The chemical problem at this site on ribosomal protein uL18 from Lachnoclostridium phytofermentans is a mixed surface: small, largely nonpolar side chains on helices, bordered by loops and charged groups. A binder has to cover the nonpolar part without stranding those charges away from water or a partner. Every structure and binding effect described here was predicted by computation, not measured.

Target sequence: MVKKVNKSEVRIKKHNRIRNRFSGTPTRPRLAVFRSNNHMYAQIIDDTVGNTLVSASTLEKGVKAELEKTNDVAAAAMLGTVIAKKALEKGITTVVFDRGGFIYQGKVQALAEAAREAGLNF

Starting binder: GEEEEEERYLRQLRERFDRVERILRRIRENGDEEEDEEDIEILIMYKNVLKRMIRRAEERMRRQQ

Co-folded model of the target and the binder:
């Protein structure tokens, strides 16, 4: 009787992953960007197992301490620099960029450009 | 428009580059012992990243004119 409910079946037939327009793999994990009111977050994710491999945010001590404002272009560039540094320290050099519904300009562009200038390939 | 956004982008990068340079200069003048070496490394990396981003933005603006 496991297949009932509906939802179970949906899960099995899923759809899946479909919502994953930018699927991360172990060799090209996904660099995802999120925002909340005054802060930005970045994660590098292996979607094949659902693991976050590295993460950074404008709330971190090293990032926050050097920023007067945590939600502008320069803050996004700092975040891109930091996430790239953490990735490279773990041997991650190539990612797939997922801008998380942000339009590609301003802060998202700054994060991506900074990550590239810091050494990530995407 | 697009040029105004690029000018604002470039201005923000330049202002932060100058601030990071001032912070790094102050650290060198006062000695490194008060600052974590990893934080200094991050600031240096960030400064270099900003410099490259500024150059690329300047090139984009030149090509649009």
């Amino acid at each position: 009787m496991v297949k009932k409910v509906n939802k179970s079946e949906v899960r099995i037939k899923k759809h899946n992953r479909i919502r994953n327009r930018f699927s991360g793999t172990p060799t090209r994990p996904r660099l995802a960007v999120f925002r909340s009111n005054n802060h930005m977050y970045a994660q590098i994710i292996d979607d094949t197992v659902g693991n976050t491999l590295v993460s950074a945010s404008t709330l971190e001590k090293g990032v926050k301490a050097e920023l007067e404002k945590t939600n502008d272009v320069a803050a996004a560039a700092m975040l891109g620099t930091v996430i790239a540094k953490k990735a490279l320290e773990k041997g991650i050099t190539t990612v797939v960029f997922d801008r998380g519904g942000f339009i590609y300009q301003g802060k998202v562009q700054a994060l991506a450009e900074a990550a590239r200038e810091a050494g990530l390939n995407f | 428009g697009e040029e105004e956004e690029e000018e604002r982008y470039l201005r923000q990068l330049r202002e932060r580059f100058d601030r990071v340079e001032r912070i790094l200069r102050r650290i060198r003048e006062n000695g490194d012992e008060e600052e974590d070496e990893e934080d200094i490394e991050i600031l240096i990396m960030y400064k270099n990243v900003l410099k490259r981003m500024i150059r690329r933005a300047e090139e984009r603006m030149r090509r649009q004119q």

The binder was a 65-residue miniprotein. Its helix 1 ran past target L67, D72, V73 and A74, while helix 2 lay across the target helices bearing T81, K85, E113 and E117. Residues named here belong to the binder if numbered up to 60, and to the target from 63 onward. Each round compared one mutation with the reference, the best design up to that point, which was initially the starting binder.

Round 1, M45G, was predicted to destabilize the complex severely. In helix 2, methionine had rested against target T81, K85 and A118, whereas the glycine variant yielded no reliable bound structure. Glycine offers no side chain to fill that space and also favors helices poorly, so either effect could have contributed.

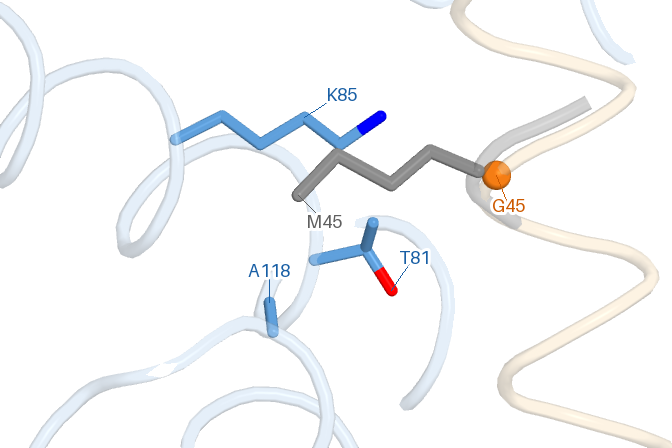
M45G beside target T81, K85 and A118, with the old side chain in gray, the new residue in orange and the target's residues in blue. Throughout, dashed lines are the polar contacts of just the one model drawn; some don't hold up in repeat predictions, and the text doesn't count them.

In round 2, Y9L in helix 1 brought a large predicted destabilization. Tyrosine had touched target V73, Q109 and A110 and hydrogen-bonded to E113, but leucine kept only V73. Binder Q12 also lost its hydrogen bond to the V73 backbone, L13 left V73, and R60 lost its salt bridge to E113, suggesting a disturbance well beyond the mutated residue.

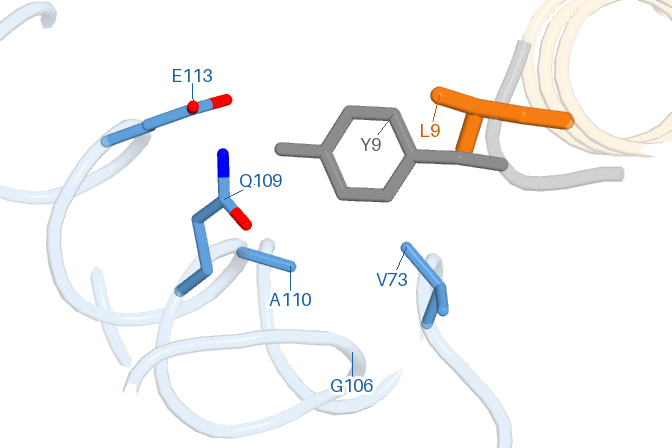
Y9L with target V73, G106, Q109, A110 and E113.

M45F, in round 3, left predicted stability about the same. Phenylalanine covered target T81, K85 and A118 as methionine had, so the spot apparently accepted either large hydrophobic shape. Binder E38 lost both its salt bridge to K85 and an unfavorable approach to E89. The reference kept methionine.

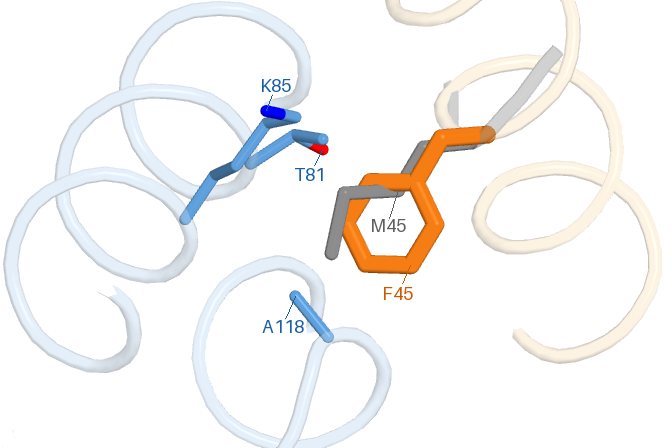
M45F with target T81, K85 and A118.

Round 4 tried Y9M, with essentially no predicted change in stability. Like leucine, methionine touched only target V73 and cost the R60 salt bridge, so tyrosine's extra contacts were not indispensable. This time, however, binder Q12 and L13 held on to V73, perhaps because an unbranched chain fitted more easily. Tyrosine stayed.

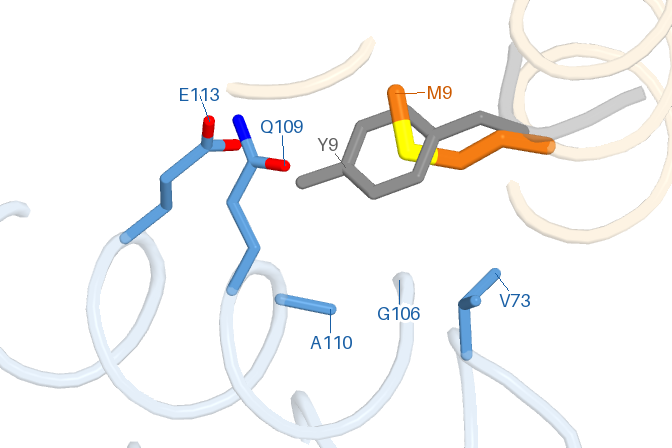
Y9M with target V73, G106, Q109, A110 and E113.

With Q12M in round 5, the complex was predicted to be strongly destabilized. The helix 1 glutamine had both leaned on target V73 and hydrogen-bonded to its backbone, and with methionine no dependable pose emerged. A thioether cannot stand in for an amide as a hydrogen-bond partner, which plausibly mattered here.

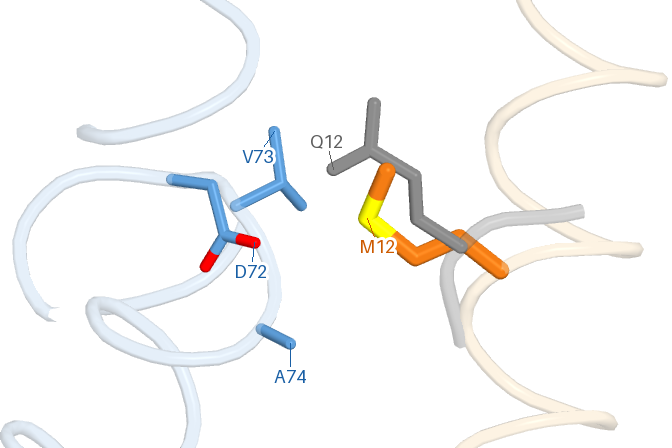
Q12M with target D72, V73 and A74.

R52L, in round 6, was also predicted to destabilize the complex greatly. This helix 2 arginine had lain along target E117 and hydrogen-bonded to its backbone, while the leucine variant could not be placed with confidence. A purely nonpolar group probably made a poor neighbor for the glutamate.

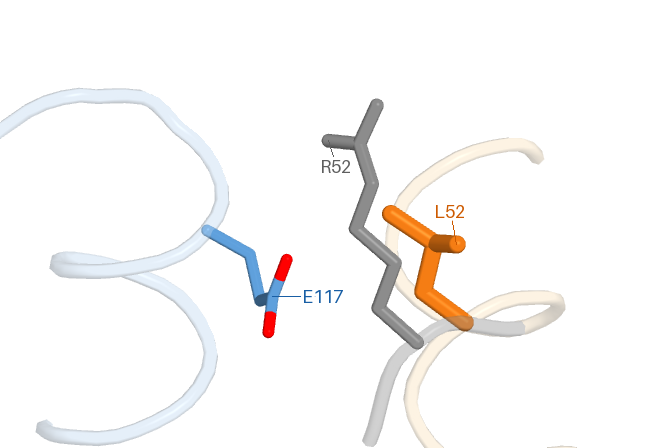
R52L with target E117.

Round 7 made V49T, and the predicted destabilization was large. In helix 2, valine had fitted against target A114, E117 and A118. Threonine lost A118, binder L13 slipped off V73, and new polar links from R19 and R26 to target E66 did not compensate. Since the two side chains are nearly the same size, the likely cost was a hydroxyl in a spot suited to a methyl group.

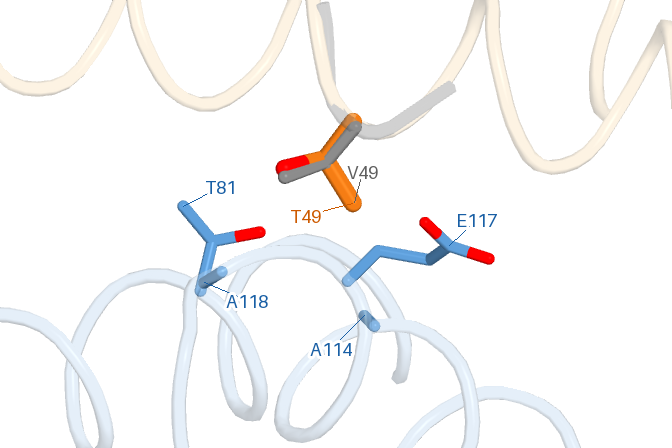
V49T with target T81, A114, E117 and A118.

E41I, in round 8, was predicted to destabilize the complex. Both side chains touched target K85 from helix 2, although isoleucine removed a negative charge near that lysine. In distant helix 1, Y9 lost target A110, Q12 lost its backbone hydrogen bond and L13 left V73. The local contacts did not explain those shifts.

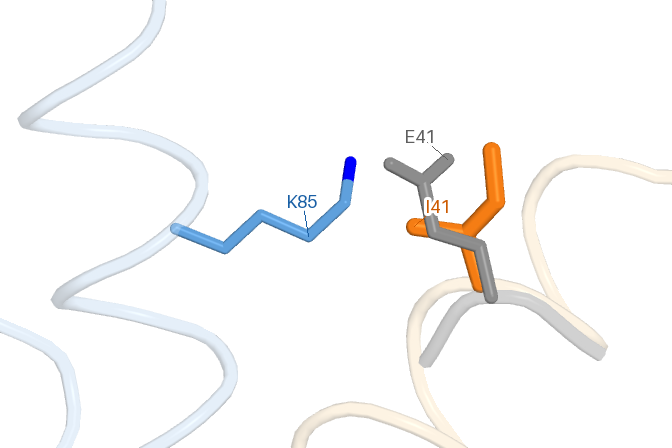
E41I with target K85.

Round 9 introduced R19H, which was predicted to stabilize the complex and became the reference. Arginine had formed a salt bridge from helix 1 to target E68, whereas histidine settled against L67 in the same loop. Ring packing on leucine may have been worth more than an ion pair competing with water. The gain came even though binder I42 lost M78 and R52 lost its hydrogen bond to the E117 backbone.

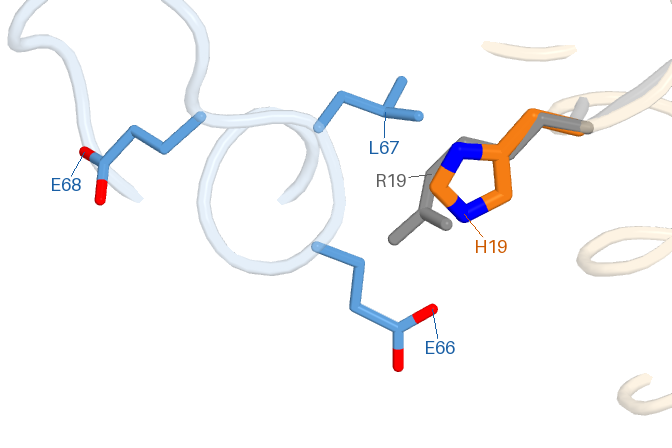
R19H with target E66, L67 and E68.

On that background, R52H in round 10 was predicted to destabilize the complex. Histidine kept the packing on target E117 and hydrogen-bonded to it, and binder E41 and R56 gained salt bridges. Against that, E41 approached the like-charged E89, Y9 lost G106 and A110, and Q12 lost its hydrogen bond. A shorter, mostly neutral residue seemed only a partial substitute for arginine.

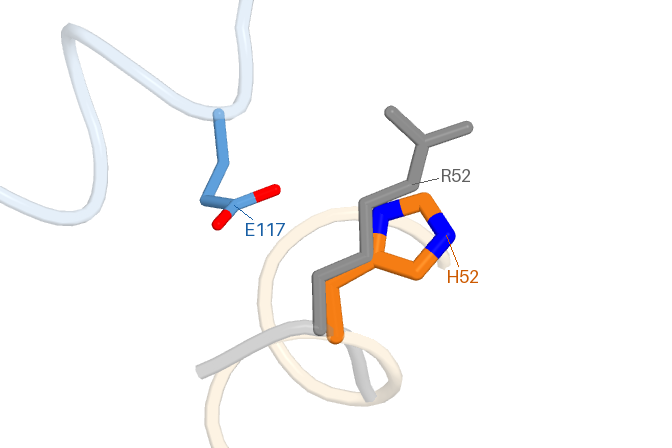
R52H with target E117.

Stabilization was predicted for I42L in round 11, and it joined R19H in the reference. In helix 2, isoleucine had touched target V63 and K85, while leucine kept V63 and exchanged the lysine for V82. Moving the branch one carbon outward apparently let it nestle between the valines. The target loop also engaged more fully: binder H19 reached E66, I23 met K64, and E35 formed a salt bridge with K64.

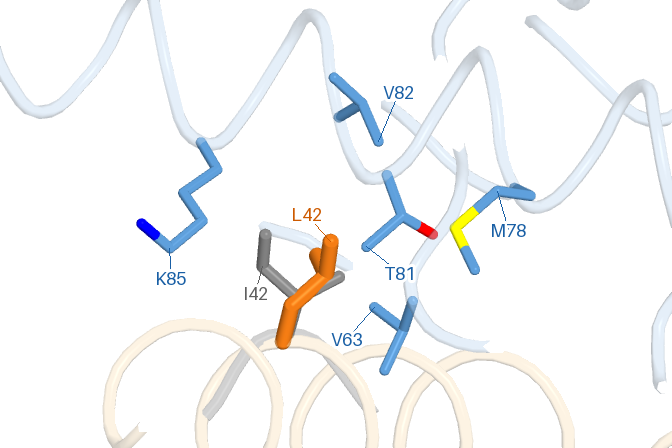
I42L with target V63, M78, T81, V82 and K85.

Round 12 tested Y46F, which was predicted to destabilize the complex. The helix 2 ring still sat on target A77, M78 and T81, but the hydrogen bond to the A74 backbone disappeared. With the other contacts unchanged, this was fairly direct evidence for the value of the tyrosine hydroxyl.

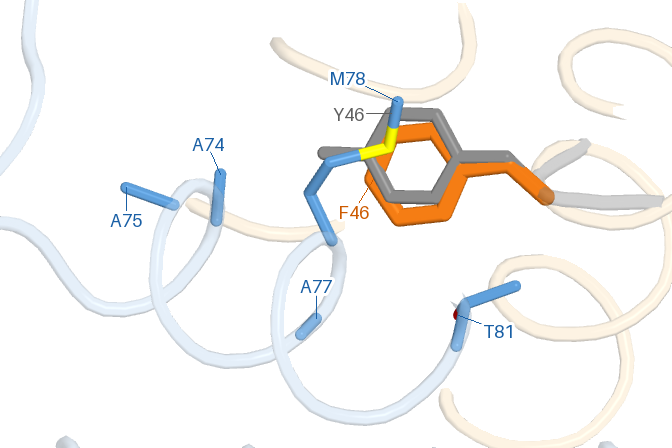
Y46F with target A74, A75, A77, M78 and T81.

L42D followed in round 13, with a severe predicted destabilization. Leucine had packed against target V63 and V82, and aspartate gave no trustworthy bound arrangement. Pressing a carboxylate against valines would strip away its water while offering little in return.

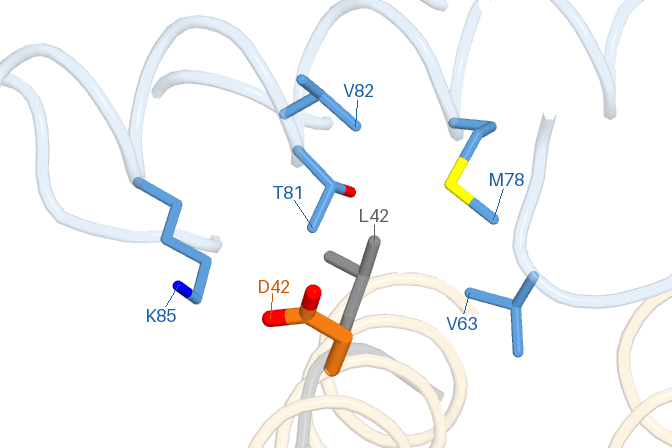
L42D laid onto the earlier design's pose, with target V63, M78, T81, V82 and K85.

In round 14, R60A was predicted to destabilize the complex sharply. Arginine, late in helix 2, had formed a salt bridge with target E113, whereas alanine made no lasting contact. Binder Y9 also lost G106, Q109 and A110. Because Y9M had shed the same bridge at no evident cost, the ion pair alone probably did not account for the result, and arginine may also have helped seat the tyrosine.

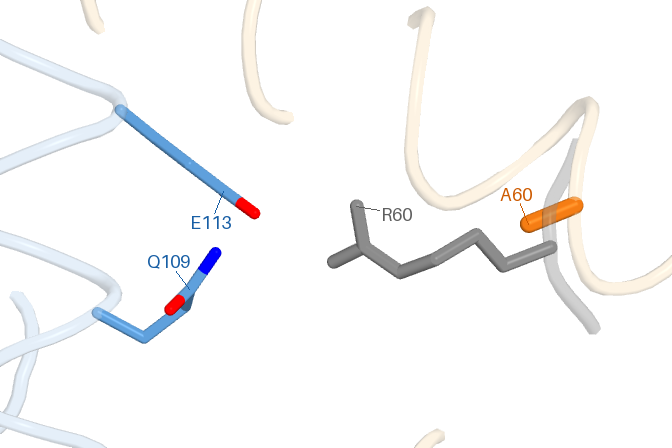
R60A with target Q109 and E113.

The complex was predicted to be destabilized by L42V in round 15. Valine gave up target V63 and V82 and touched only K85. Binder I23 and E35 both let go of K64, and Y9 lost G106. Hydrophobicity was apparently not enough without leucine's reach.

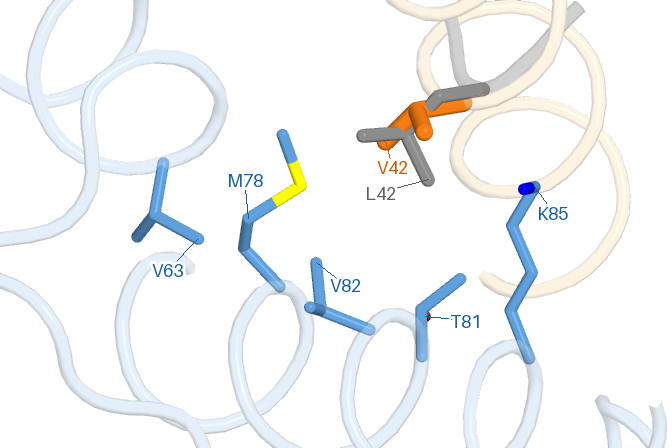
L42V with target V63, M78, T81, V82 and K85.

Round 16, M45Q, gave a large predicted destabilization. Methionine's packing on target T81, K85 and A118 gave way to a model with no convincing pose. Glutamine is similar in length but polar, so together with glycine and phenylalanine it pointed to a need for nonpolar bulk.

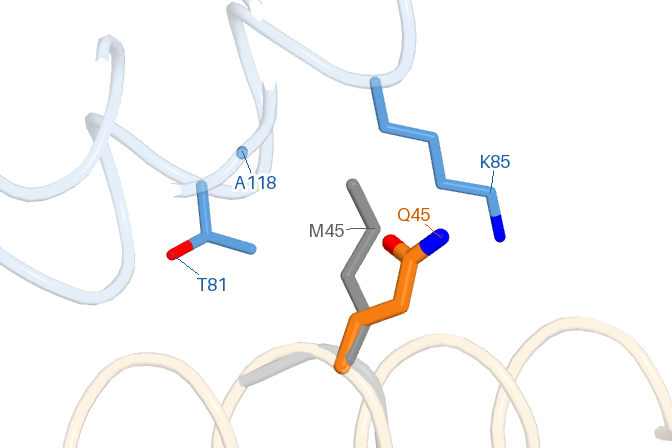
M45Q with target T81, K85 and A118.

R60K, in round 17, was predicted to destabilize the complex, though less than alanine had. Despite its positive charge, lysine did not sustain the salt bridge to target E113, and binder Y9 again lost G106, Q109 and A110. Arginine's longer reach and flat guanidinium group seemed to matter beyond charge.

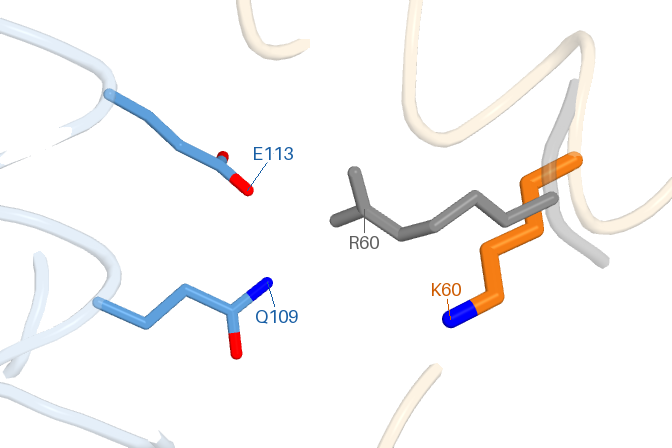
R60K with target Q109 and E113.

Round 18 made R52Y, which was predicted to destabilize the complex heavily. In the current reference, arginine again hydrogen-bonded to the target E117 backbone as well as packing on that residue, but tyrosine left the binding mode unresolved. A bulky, uncharged ring evidently did not suit this spot, even with a hydroxyl.

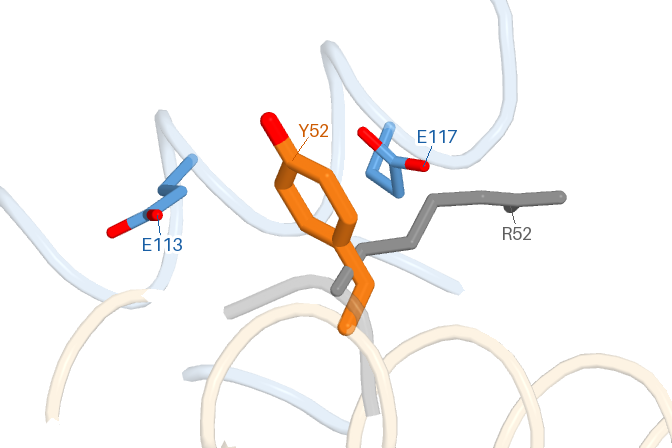
R52Y with target E113 and E117.

For R52I in round 19, a large destabilization was predicted. Isoleucine still touched target E117 but could not hydrogen-bond to it. Binder Y9 lost G106, Q109 and A110, and new contacts from Q12, L13 and R16 did not make up for the losses. Polar histidine had been the least damaging replacement, consistent with a preference for a hydrogen-bond donor shaped to fit beside E117.

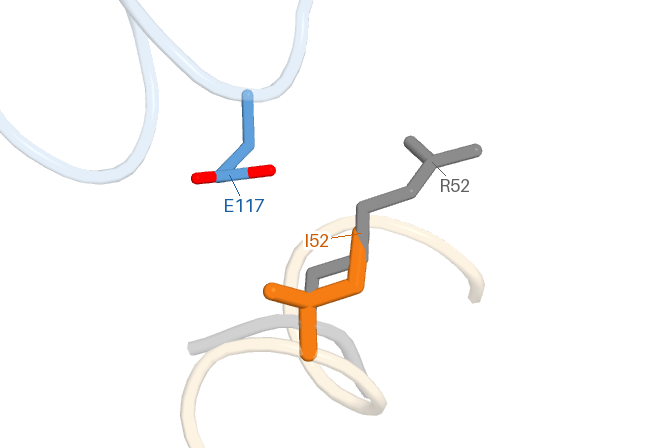
R52I with target E117.

The best design overall carried R19H and I42L. It had a confidently modelled interface and was predicted to form a much more stable complex than the starting binder.

Final binder: GEEEEEERYLRQLRERFDHVERILRRIRENGDEEEDEEDIELLIMYKNVLKRMIRRAEERMRRQQ

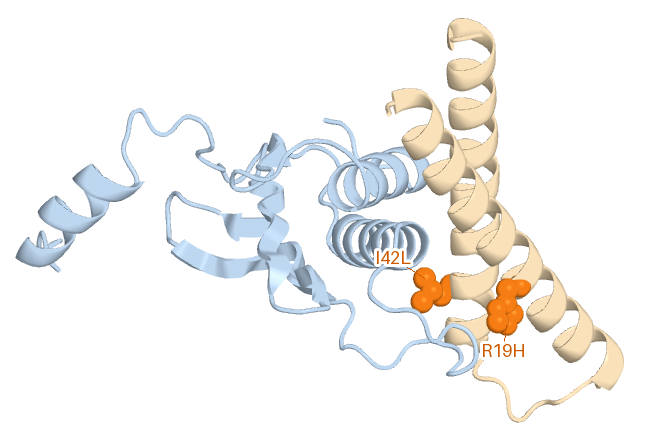
The whole final complex, with the target in pale blue, the binder in pale orange and the side chains that differ from the start as orange spheres.

For this target, the predictions favored a nonpolar stripe along binder helix 2: leucine at 42 against target V63 and V82, methionine or phenylalanine at 45 against T81, K85 and A118, and valine at 49 against A114 and A118. Tyrosine at 46 combined ring packing with a hydrogen bond to the A74 backbone. On helix 1, they favored glutamine at 12 for the V73 backbone, histidine at 19 against L67, and tyrosine or methionine rather than leucine at 9.

At the charged margins, they favored arginine at 52 and 60 facing target E117 and E113, and glutamate over isoleucine at 41 near K85. The changes to avoid were polar or undersized residues in the nonpolar stripe, loss of the side chains that hydrogen-bonded to the target backbone, and replacement of either arginine, even by a residue of the same charge at 60.